User: The target is the pyrroloquinoline quinone biosynthesis peptide chaperone PqqD, from Polyangiaceae.
Target sequence: MIDGASVLRLGARVRLRHDPARGAFVLLAPERVLLLDSIAATILQSCDGQTSVDTMTNKLAETFAGERERIRADVMTLLQDLADKGLVVT
Starting nanobody: QVQLQESGGGLVQAGGSLRLSCAASGNTDSIFVMGWYRQAPGKEREFVAAIWLFGLADYADSVKGRFTISRDNAKNTVYLQMNSLKPEDTAVYYCASGLRDYWGQGTQVTVSS

A model of the two together, with the target as the first chain:
């Protein structure tokens, strides 16, 4: 279970890359490619093994529209979904 | 599978407003992000706005302050309120969900000068 203190990193076979043709980041994994919006890209760029969910939330609140507790809920929803798929790990 | 149905497009004069809707149906339990993209003739599809399940939102710089995205989770519906429309906003607007896993058919918005 991911919580605000959790620190995550990308799974071992997962890469975050900028796709210039689409002007967007993609998350590359052995069985899938995910096209990311700016919010998802920002969250995944913060999955560096050193940044907690709470720290990511504060960073997102400076850049994107939304109330902090709702931003935290959205971050946790994404990260828990990706963790269930093995795309991020604690 | 998820189906997305856009509505609310049309012809409007510059300075006017339109409200687009996108209703999601099917296996919507795992949809935590929905958004709008647009494509003008001869141009690449570009990001307009996205809103996440609990309200986190992002906008393209070209629409900030003029467009507002919102969602009604009980109806699985996302709205795009477009104010102060300009001729350069003319495009087909597409709804997308699930980190762009699902796309609607598009709705035409035409802004006359």
All structures and binding effects here are computed, not measured, and may be wrong.

User: Number each chain straight along from 1. On the starting design, make two swaps together: phenylalanine 32 to tyrosine and tryptophan 52 to tyrosine. Phe32, in CDR1, packs against the target's Thr77, Leu78 and Asp81. Trp52, in CDR2, hydrogen-bonds to the target's Asp37 and packs on Asp37, Ile39, Ala40, Asp74 and Leu78. Is binding lost with this pair?

Model: Yes, binding is predicted to decline sharply, so the starting design remains the current lead. Neither tyrosine can be placed with confidence, so there are no new contacts to read. Tyrosine is smaller than tryptophan and may cover less of the greasy surface at 52, but the pair can't show which swap does the harm.

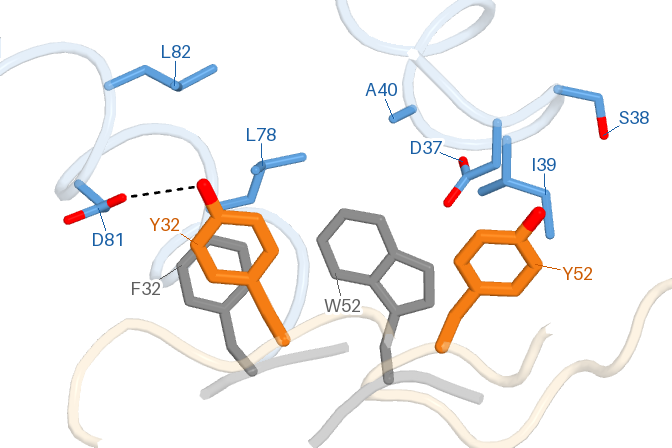
Phenylalanine 32 to tyrosine and tryptophan 52 to tyrosine, near target Asp37, Ile39, Ala40, Leu78 and Asp81; old side chains gray, new ones orange, target residues blue. Only one of the repeated predictions is pictured each time, with dashes for its possible hydrogen bonds; only those that persist from model to model count as bonds in the text.

User: Next, tryptophan 52 to histidine with leucine 56 to histidine. Trp52 has the contacts just described. Leu56, also in CDR2, packs on the target's Ile39, Phe64, Ile71 and Asp74, and its backbone hydrogen-bonds to Asp74. Is this pair likely to hurt the interaction?

Model: Yes, it likely hurts it a great deal, and the current lead stays. Again the model gives no trustworthy position for either new side chain. A plausible reason is that histidine is more polar than the residues it replaces, which suits a largely greasy surface poorly. The two swaps aren't separated here.

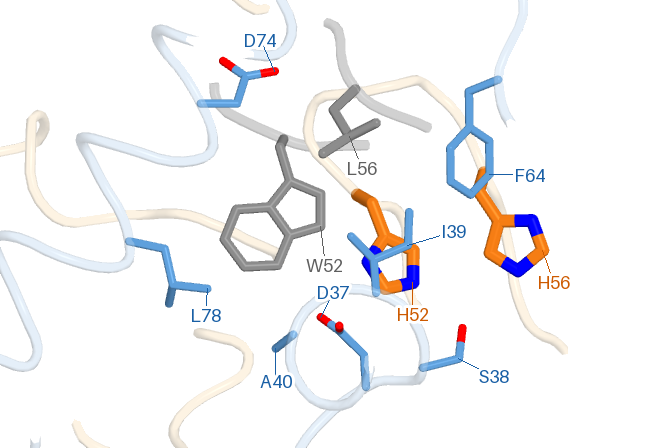
Tryptophan 52 to histidine and leucine 56 to histidine, near target Asp37, Ile39, Phe64, Asp74 and Leu78.

User: Now phenylalanine 54 to arginine, in CDR2, with glycine 98 to asparagine, in CDR3. Phe54 packs on the target's Arg70, Ala73 and Asp74, with a backbone hydrogen bond to Asp74. Gly98 has no steady contact. How does this pair alter the interaction?

Model: The interaction is predicted to be enhanced, and both swaps carry forward. Arg54 keeps the contacts of Phe54, and its side chain adds a salt bridge with Asp74 and hydrogen bonds to Thr77 and the backbone of Ala73. Asn98 still touches nothing steadily. Elsewhere, binder residues Leu53, Gly55 and Leu56 lose backbone hydrogen bonds to Asp74, while in the framework Tyr37 hydrogen-bonds to the backbone of Leu35, Glu44 forms a salt bridge with Arg22, and Phe47 packs on Asp37. Opposite charges meeting at Asp74 probably help, though asparagine's share is unknown.

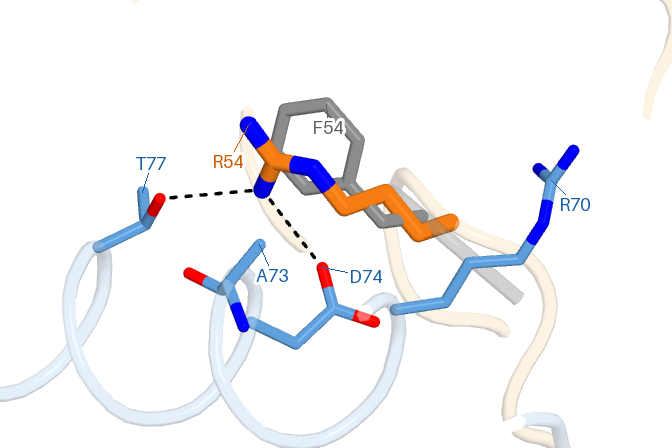
Phenylalanine 54 to arginine, near target Arg70, Ala73, Asp74 and Thr77.

User: On that new lead, try glycine 55 to serine and aspartate 58 to asparagine, both in CDR2. Gly55 makes only slight contact with the target's Asp74. Asp58 sits near the like charge of Asp37, packs on Asp37, Ser38 and Ile39, and hydrogen-bonds to Ser38 and its backbone. Is binding lost?

Model: No, it's predicted to be preserved, at about the same level, so the current lead stays without these swaps. Ser55 now packs on Arg70 and Ile71 and hydrogen-bonds to Asp74. Asn58 keeps the bonds to Ser38 and adds one to Asp37. Leu56 gains packing on Phe64, but Leu99 loses its packing on Leu34. Asparagine is close to aspartate in size and still polar, which may be why it's tolerated. The contacts don't explain why the additions bring no gain.

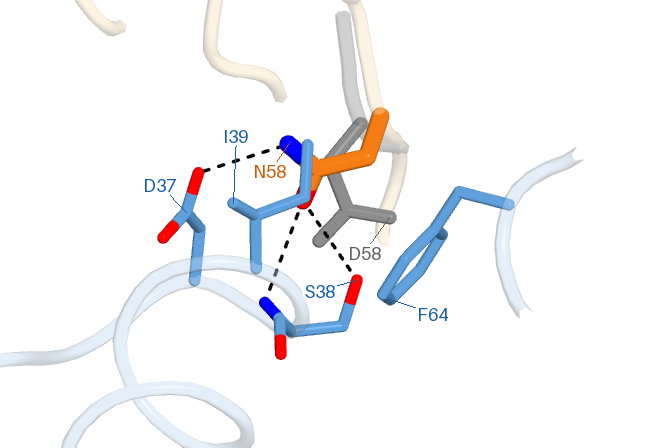
Aspartate 58 to asparagine, near target Asp37, Ser38, Ile39 and Phe64.

User: What about aspartate 58 to tyrosine with arginine 100 to valine? Asp58 is as before. Arg100, in CDR3, packs on the target's Leu35 but lies near the like charge of Arg22. Is this pair likely to hurt the interaction?

Model: Yes, it's expected to hurt it badly, and the current lead stands. Tyr58 packs on Ser38, Ile39 and Phe64 and still hydrogen-bonds to Ser38, but not to its backbone. Val100 only grazes Leu34 and Lys85, and neighboring Leu99 loses its packing on Leu34. Valine is much shorter than arginine, which may explain the contact lost at 100. How the blame divides is unclear.

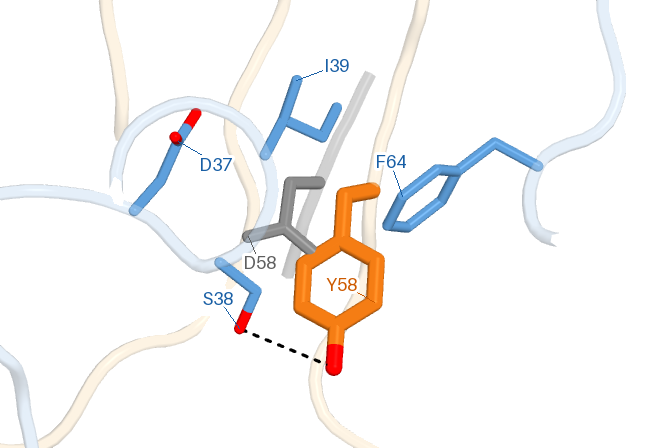
Aspartate 58 to tyrosine, near target Asp37, Ser38, Ile39 and Phe64.

User: Take arginine 54 to glutamate alone. Arg54 packs on the target's Arg70, Ala73 and Asp74, pairs its charge with Asp74, and hydrogen-bonds to Thr77 and to the backbones of Ala73 and, through its own backbone, Asp74. How does the swap alter the interaction?

Model: The interaction is predicted to be diminished, so Arg54 stays in the current lead. Glu54 keeps the packing and the backbone bond to Asp74, but loses the salt bridge and both side-chain hydrogen bonds. The likely reason is charge: glutamate places a negative group beside the negative Asp74.

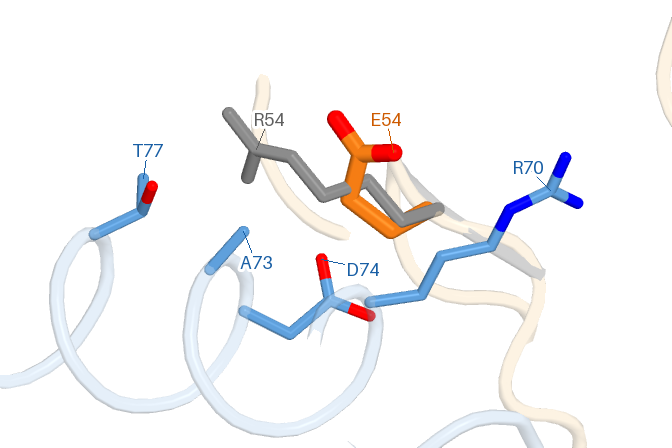
Arginine 54 to glutamate, near target Arg70, Ala73, Asp74 and Thr77.

User: One position back in CDR2, leucine 53 to lysine. Leu53 makes only slight contact with the target's Asp74. Is binding lost?

Model: No, it's predicted to hold at about the same level, and the current lead keeps leucine. Lys53 also makes only slight contact with Asp74. A side chain so little engaged probably has little say, whether greasy or charged.

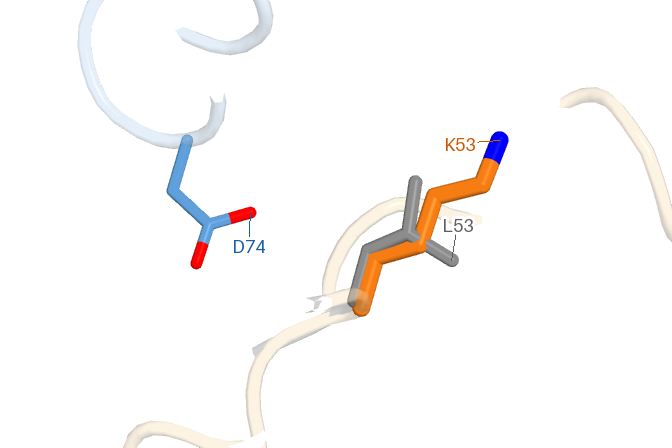
Leucine 53 to lysine, near target Asp74.

User: Alanine 50 to serine, at the start of CDR2. Ala50 packs on the target's Asp37. Could this hurt the interaction?

Model: No, it should actually help, according to the prediction, and Ser50 joins the current lead. It still packs on Asp37 and now hydrogen-bonds to it as well. Serine is small and polar, so it likely offers the aspartate a partner without crowding it.

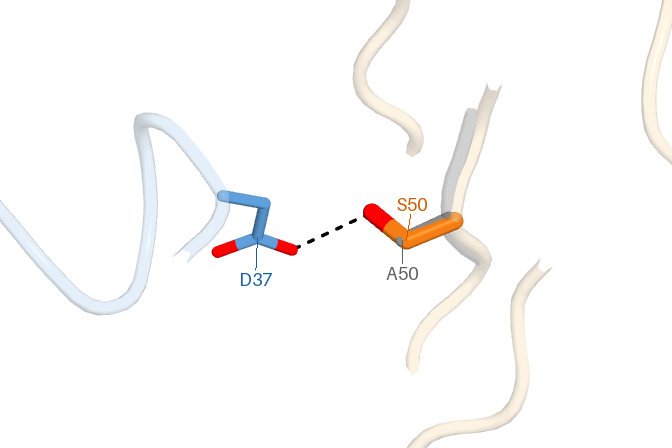
Alanine 50 to serine, near target Asp37.

User: With Ser50 in place, return arginine 54 to phenylalanine. Arg54 still has its packing, its salt bridge with the target's Asp74 and its hydrogen bonds to Ala73, Asp74 and Thr77. How does this swap alter the interaction?

Model: It's predicted to leave the interaction about unaltered, so the current lead keeps arginine. Phe54 holds the packing on Arg70, Ala73 and Asp74 and the backbone bond to Asp74, but gives up the side-chain bonds. In return, Leu53, Gly55 and Leu56 regain backbone hydrogen bonds to Asp74. These changes may offset each other.

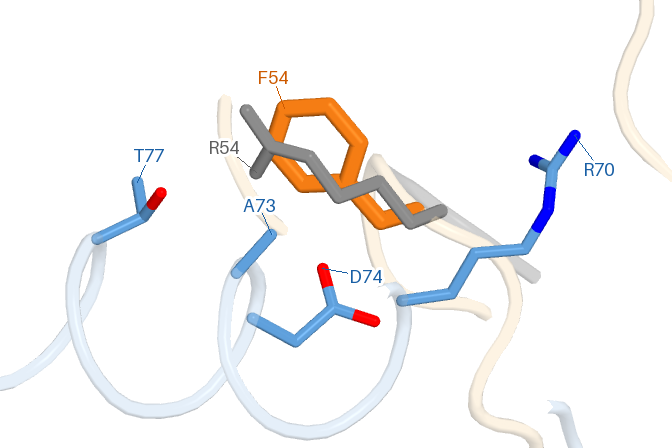
Arginine 54 to phenylalanine, near target Arg70, Ala73, Asp74 and Thr77.

User: In CDR3, leucine 99 to phenylalanine. Leu99 packs on the target's Leu34 and Ala40. Is binding lost?

Model: No, it's predicted to be gained, and Phe99 enters the current lead. It packs on Leu34, Leu35, Leu36, Asp37 and Ala40, and forms a backbone-to-backbone hydrogen bond with Leu35. Glu44 also packs on Arg22. The larger aromatic ring probably covers more of this greasy stretch.

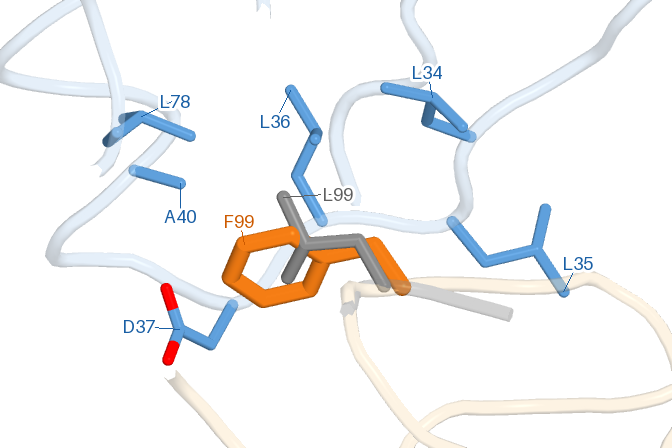
Leucine 99 to phenylalanine, near target Leu34, Leu35, Leu36, Asp37 and Ala40.

User: Phenylalanine 32 to tyrosine again, this time by itself. Phe32 packs on the target's Thr77, Leu78 and Asp81. Is the swap likely to hurt the interaction?

Model: No, the interaction probably stays about the same, and the current lead keeps phenylalanine. Tyr32 retains all that packing and adds a hydrogen bond to Asp81. Both residues are aromatic and similar in size, which fits the small effect. That shifts suspicion for the first round's loss toward position 52, though the lead has changed since then.

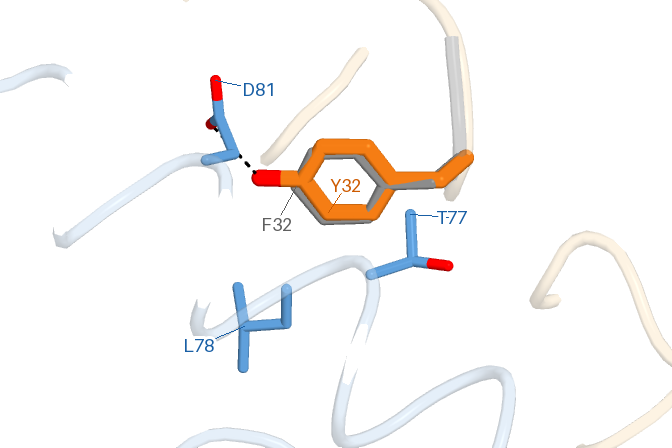
Phenylalanine 32 to tyrosine, near target Thr77, Leu78 and Asp81.

User: Two CDR2 swaps: serine 50 to tyrosine and leucine 56 to proline. Ser50 hydrogen-bonds to and packs on the target's Asp37; Leu56 packs on Ile39 and Ile71. How does the pair alter the interaction?

Model: The interaction is predicted to be greatly diminished, and the current lead stays. The binder settles in a different pose, where Tyr50 just brushes Arg13 and Pro30, and Pro56 just brushes Arg15. Tyrosine is far bulkier than serine and proline stiffens the backbone, so either could upset the original fit.

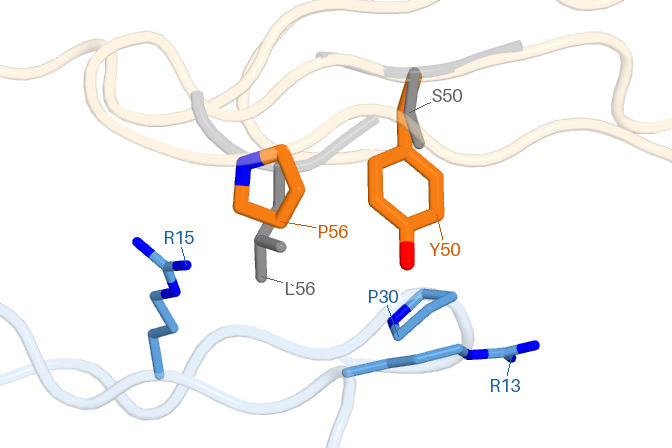
Serine 50 to tyrosine and leucine 56 to proline, with the old binder laid onto the new pose, near target Arg13, Arg15 and Pro30.

User: Arginine 54 to phenylalanine once more, now with alanine 57 to isoleucine. Arg54 has the same contacts as before, and Ala57, in CDR2, lightly touches the target's Ile39. Is binding lost?

Model: No, it's predicted to be gained, and both swaps carry forward. Phe54 keeps the packing and its backbone bond to Asp74, and Leu53, Gly55 and Leu56 again add theirs. Ile57 lightly touches Ile39 and Phe64. The phenylalanine swap alone was neutral on an earlier lead, so the greasier Ile57 may contribute, but Phe99 has arrived since and the pair isn't separated.

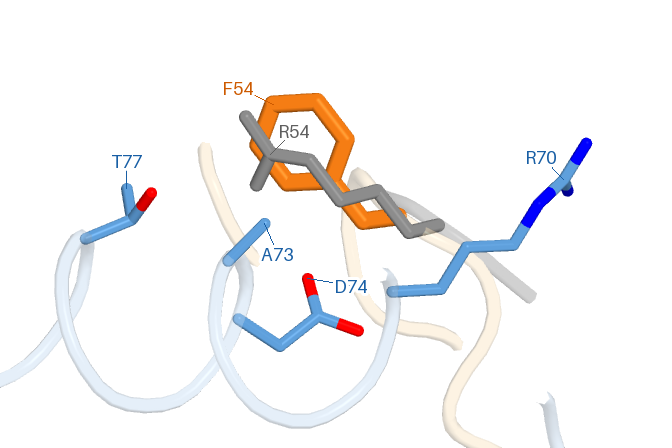
Arginine 54 to phenylalanine, near target Arg70, Ala73, Asp74 and Thr77.

User: On this lead, phenylalanine 54 to valine with leucine 56 to isoleucine. Phe54 packs on the target's Arg70, Ala73 and Asp74; Leu56 packs on Ile39, Phe64, Ile71 and Asp74. Each has a backbone hydrogen bond to Asp74. Is the pair likely to hurt the interaction?

Model: Yes, it likely hurts it severely, so the current lead is unchanged. Val54 loses Ala73, though its backbone bonds to both Arg70 and Asp74. Ile56 loses Phe64 and its backbone bond. Leu53 and Gly55 lose their backbone bonds too, and Trp52 loses packing on Ile43. Valine is much smaller than phenylalanine and probably covers less surface, but the swaps came together.

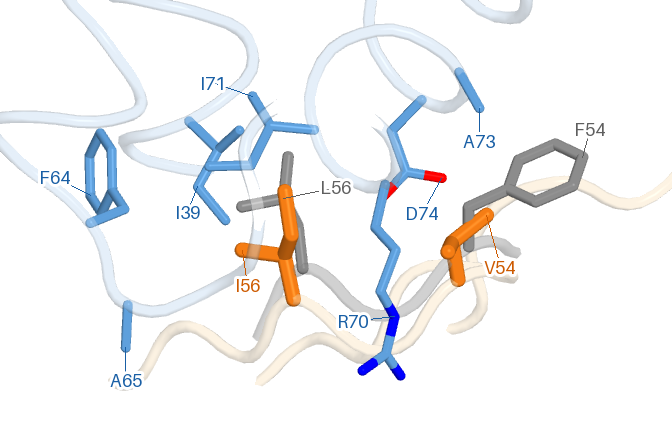
Phenylalanine 54 to valine and leucine 56 to isoleucine, near target Ile39, Phe64, Arg70, Ala73 and Asp74.

User: Leucine 56 to methionine alone. Leu56 has the contacts just listed. How does this alter the interaction?

Model: It's predicted to leave the interaction about unaltered, and the current lead keeps leucine. Met56 loses the packing on Phe64 but keeps Ile39, Ile71, Asp74 and the backbone bond. Methionine is also greasy and similar in size, which probably lets it stand in.

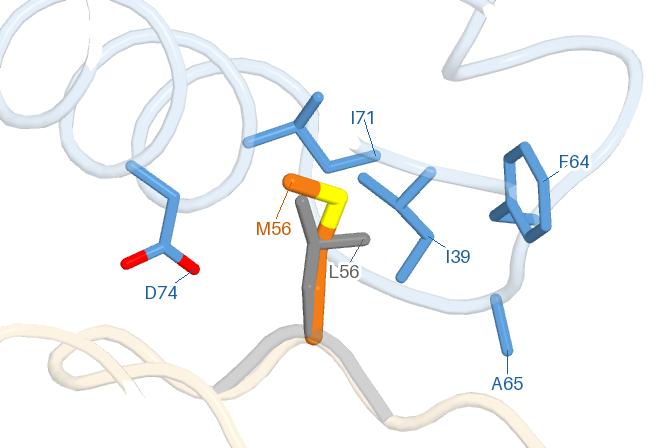
Leucine 56 to methionine, near target Ile39, Phe64, Ile71 and Asp74.

User: And leucine 56 to isoleucine alone, starting from those same Leu56 contacts. Is binding lost?

Model: Yes, binding is predicted to decline, and leucine stays. Ile56 keeps and loses the same contacts as Met56, so the contacts don't explain why it fares worse. Isoleucine's different branching may fit less well, but that is only a guess.

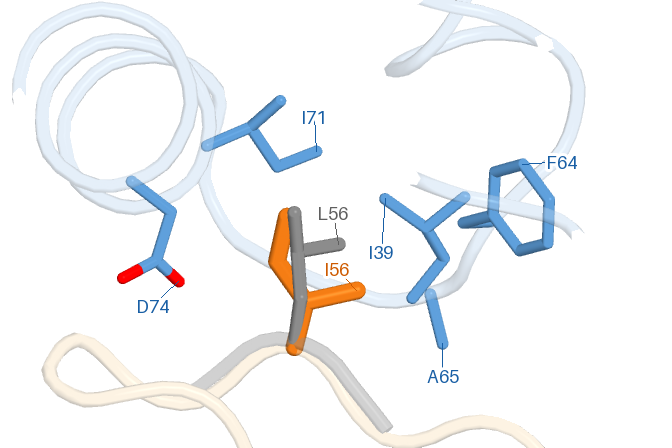
Leucine 56 to isoleucine, near target Ile39, Phe64, Ile71 and Asp74.

User: Which design is best overall?

Model: The current lead, which is predicted to bind far better than the starting design. It differs by Ser50, Ile57, Asn98 and Phe99, with position 54 back to phenylalanine.
Best design: QVQLQESGGGLVQAGGSLRLSCAASGNTDSIFVMGWYRQAPGKEREFVASIWLFGLIDYADSVKGRFTISRDNAKNTVYLQMNSLKPEDTAVYYCASNFRDYWGQGTQVTVSS

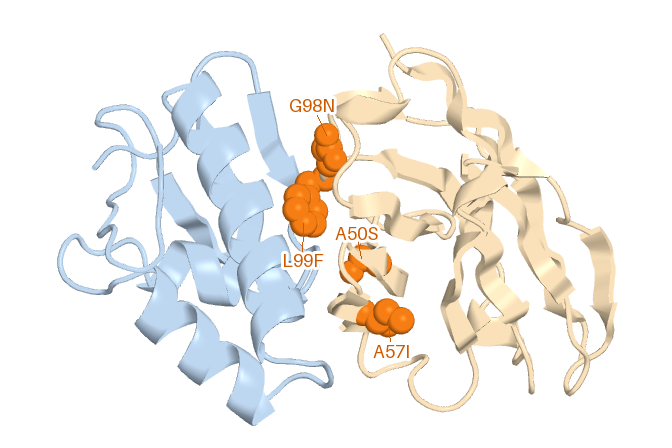
The whole final complex, target pale blue and binder pale orange, with the side chains that differ from the start as orange spheres.

User: So what does this target want from a binder?

Model: The predictions favor greasy, mostly aromatic side chains over its hydrophobic surface, with small polar groups beside its aspartates. Trp52 looks central, spanning Asp37, Ile39, Ala40, Ile43, Asp74 and Leu78; tyrosine and histidine there appeared only in pairs that lost heavily. Phe99 suits the Leu34 to Leu36 stretch better than leucine. Position 32 accepts phenylalanine or tyrosine.

Position 56 favors leucine or methionine over isoleucine; histidine and proline were tried only in losing pairs. Position 54 takes phenylalanine or arginine, but glutamate is best avoided beside Asp74, and valine is suspect. At 50, serine is favored beside Asp37, while tyrosine failed alongside another swap. Position 58 seems to accept aspartate or asparagine, with tyrosine doubtful, and valine at 100 is doubtful for the same reason: each was tried only in their shared losing pair. Position 53 is forgiving. Ile57 and Asn98 each arrived with another swap, so their own value remains open.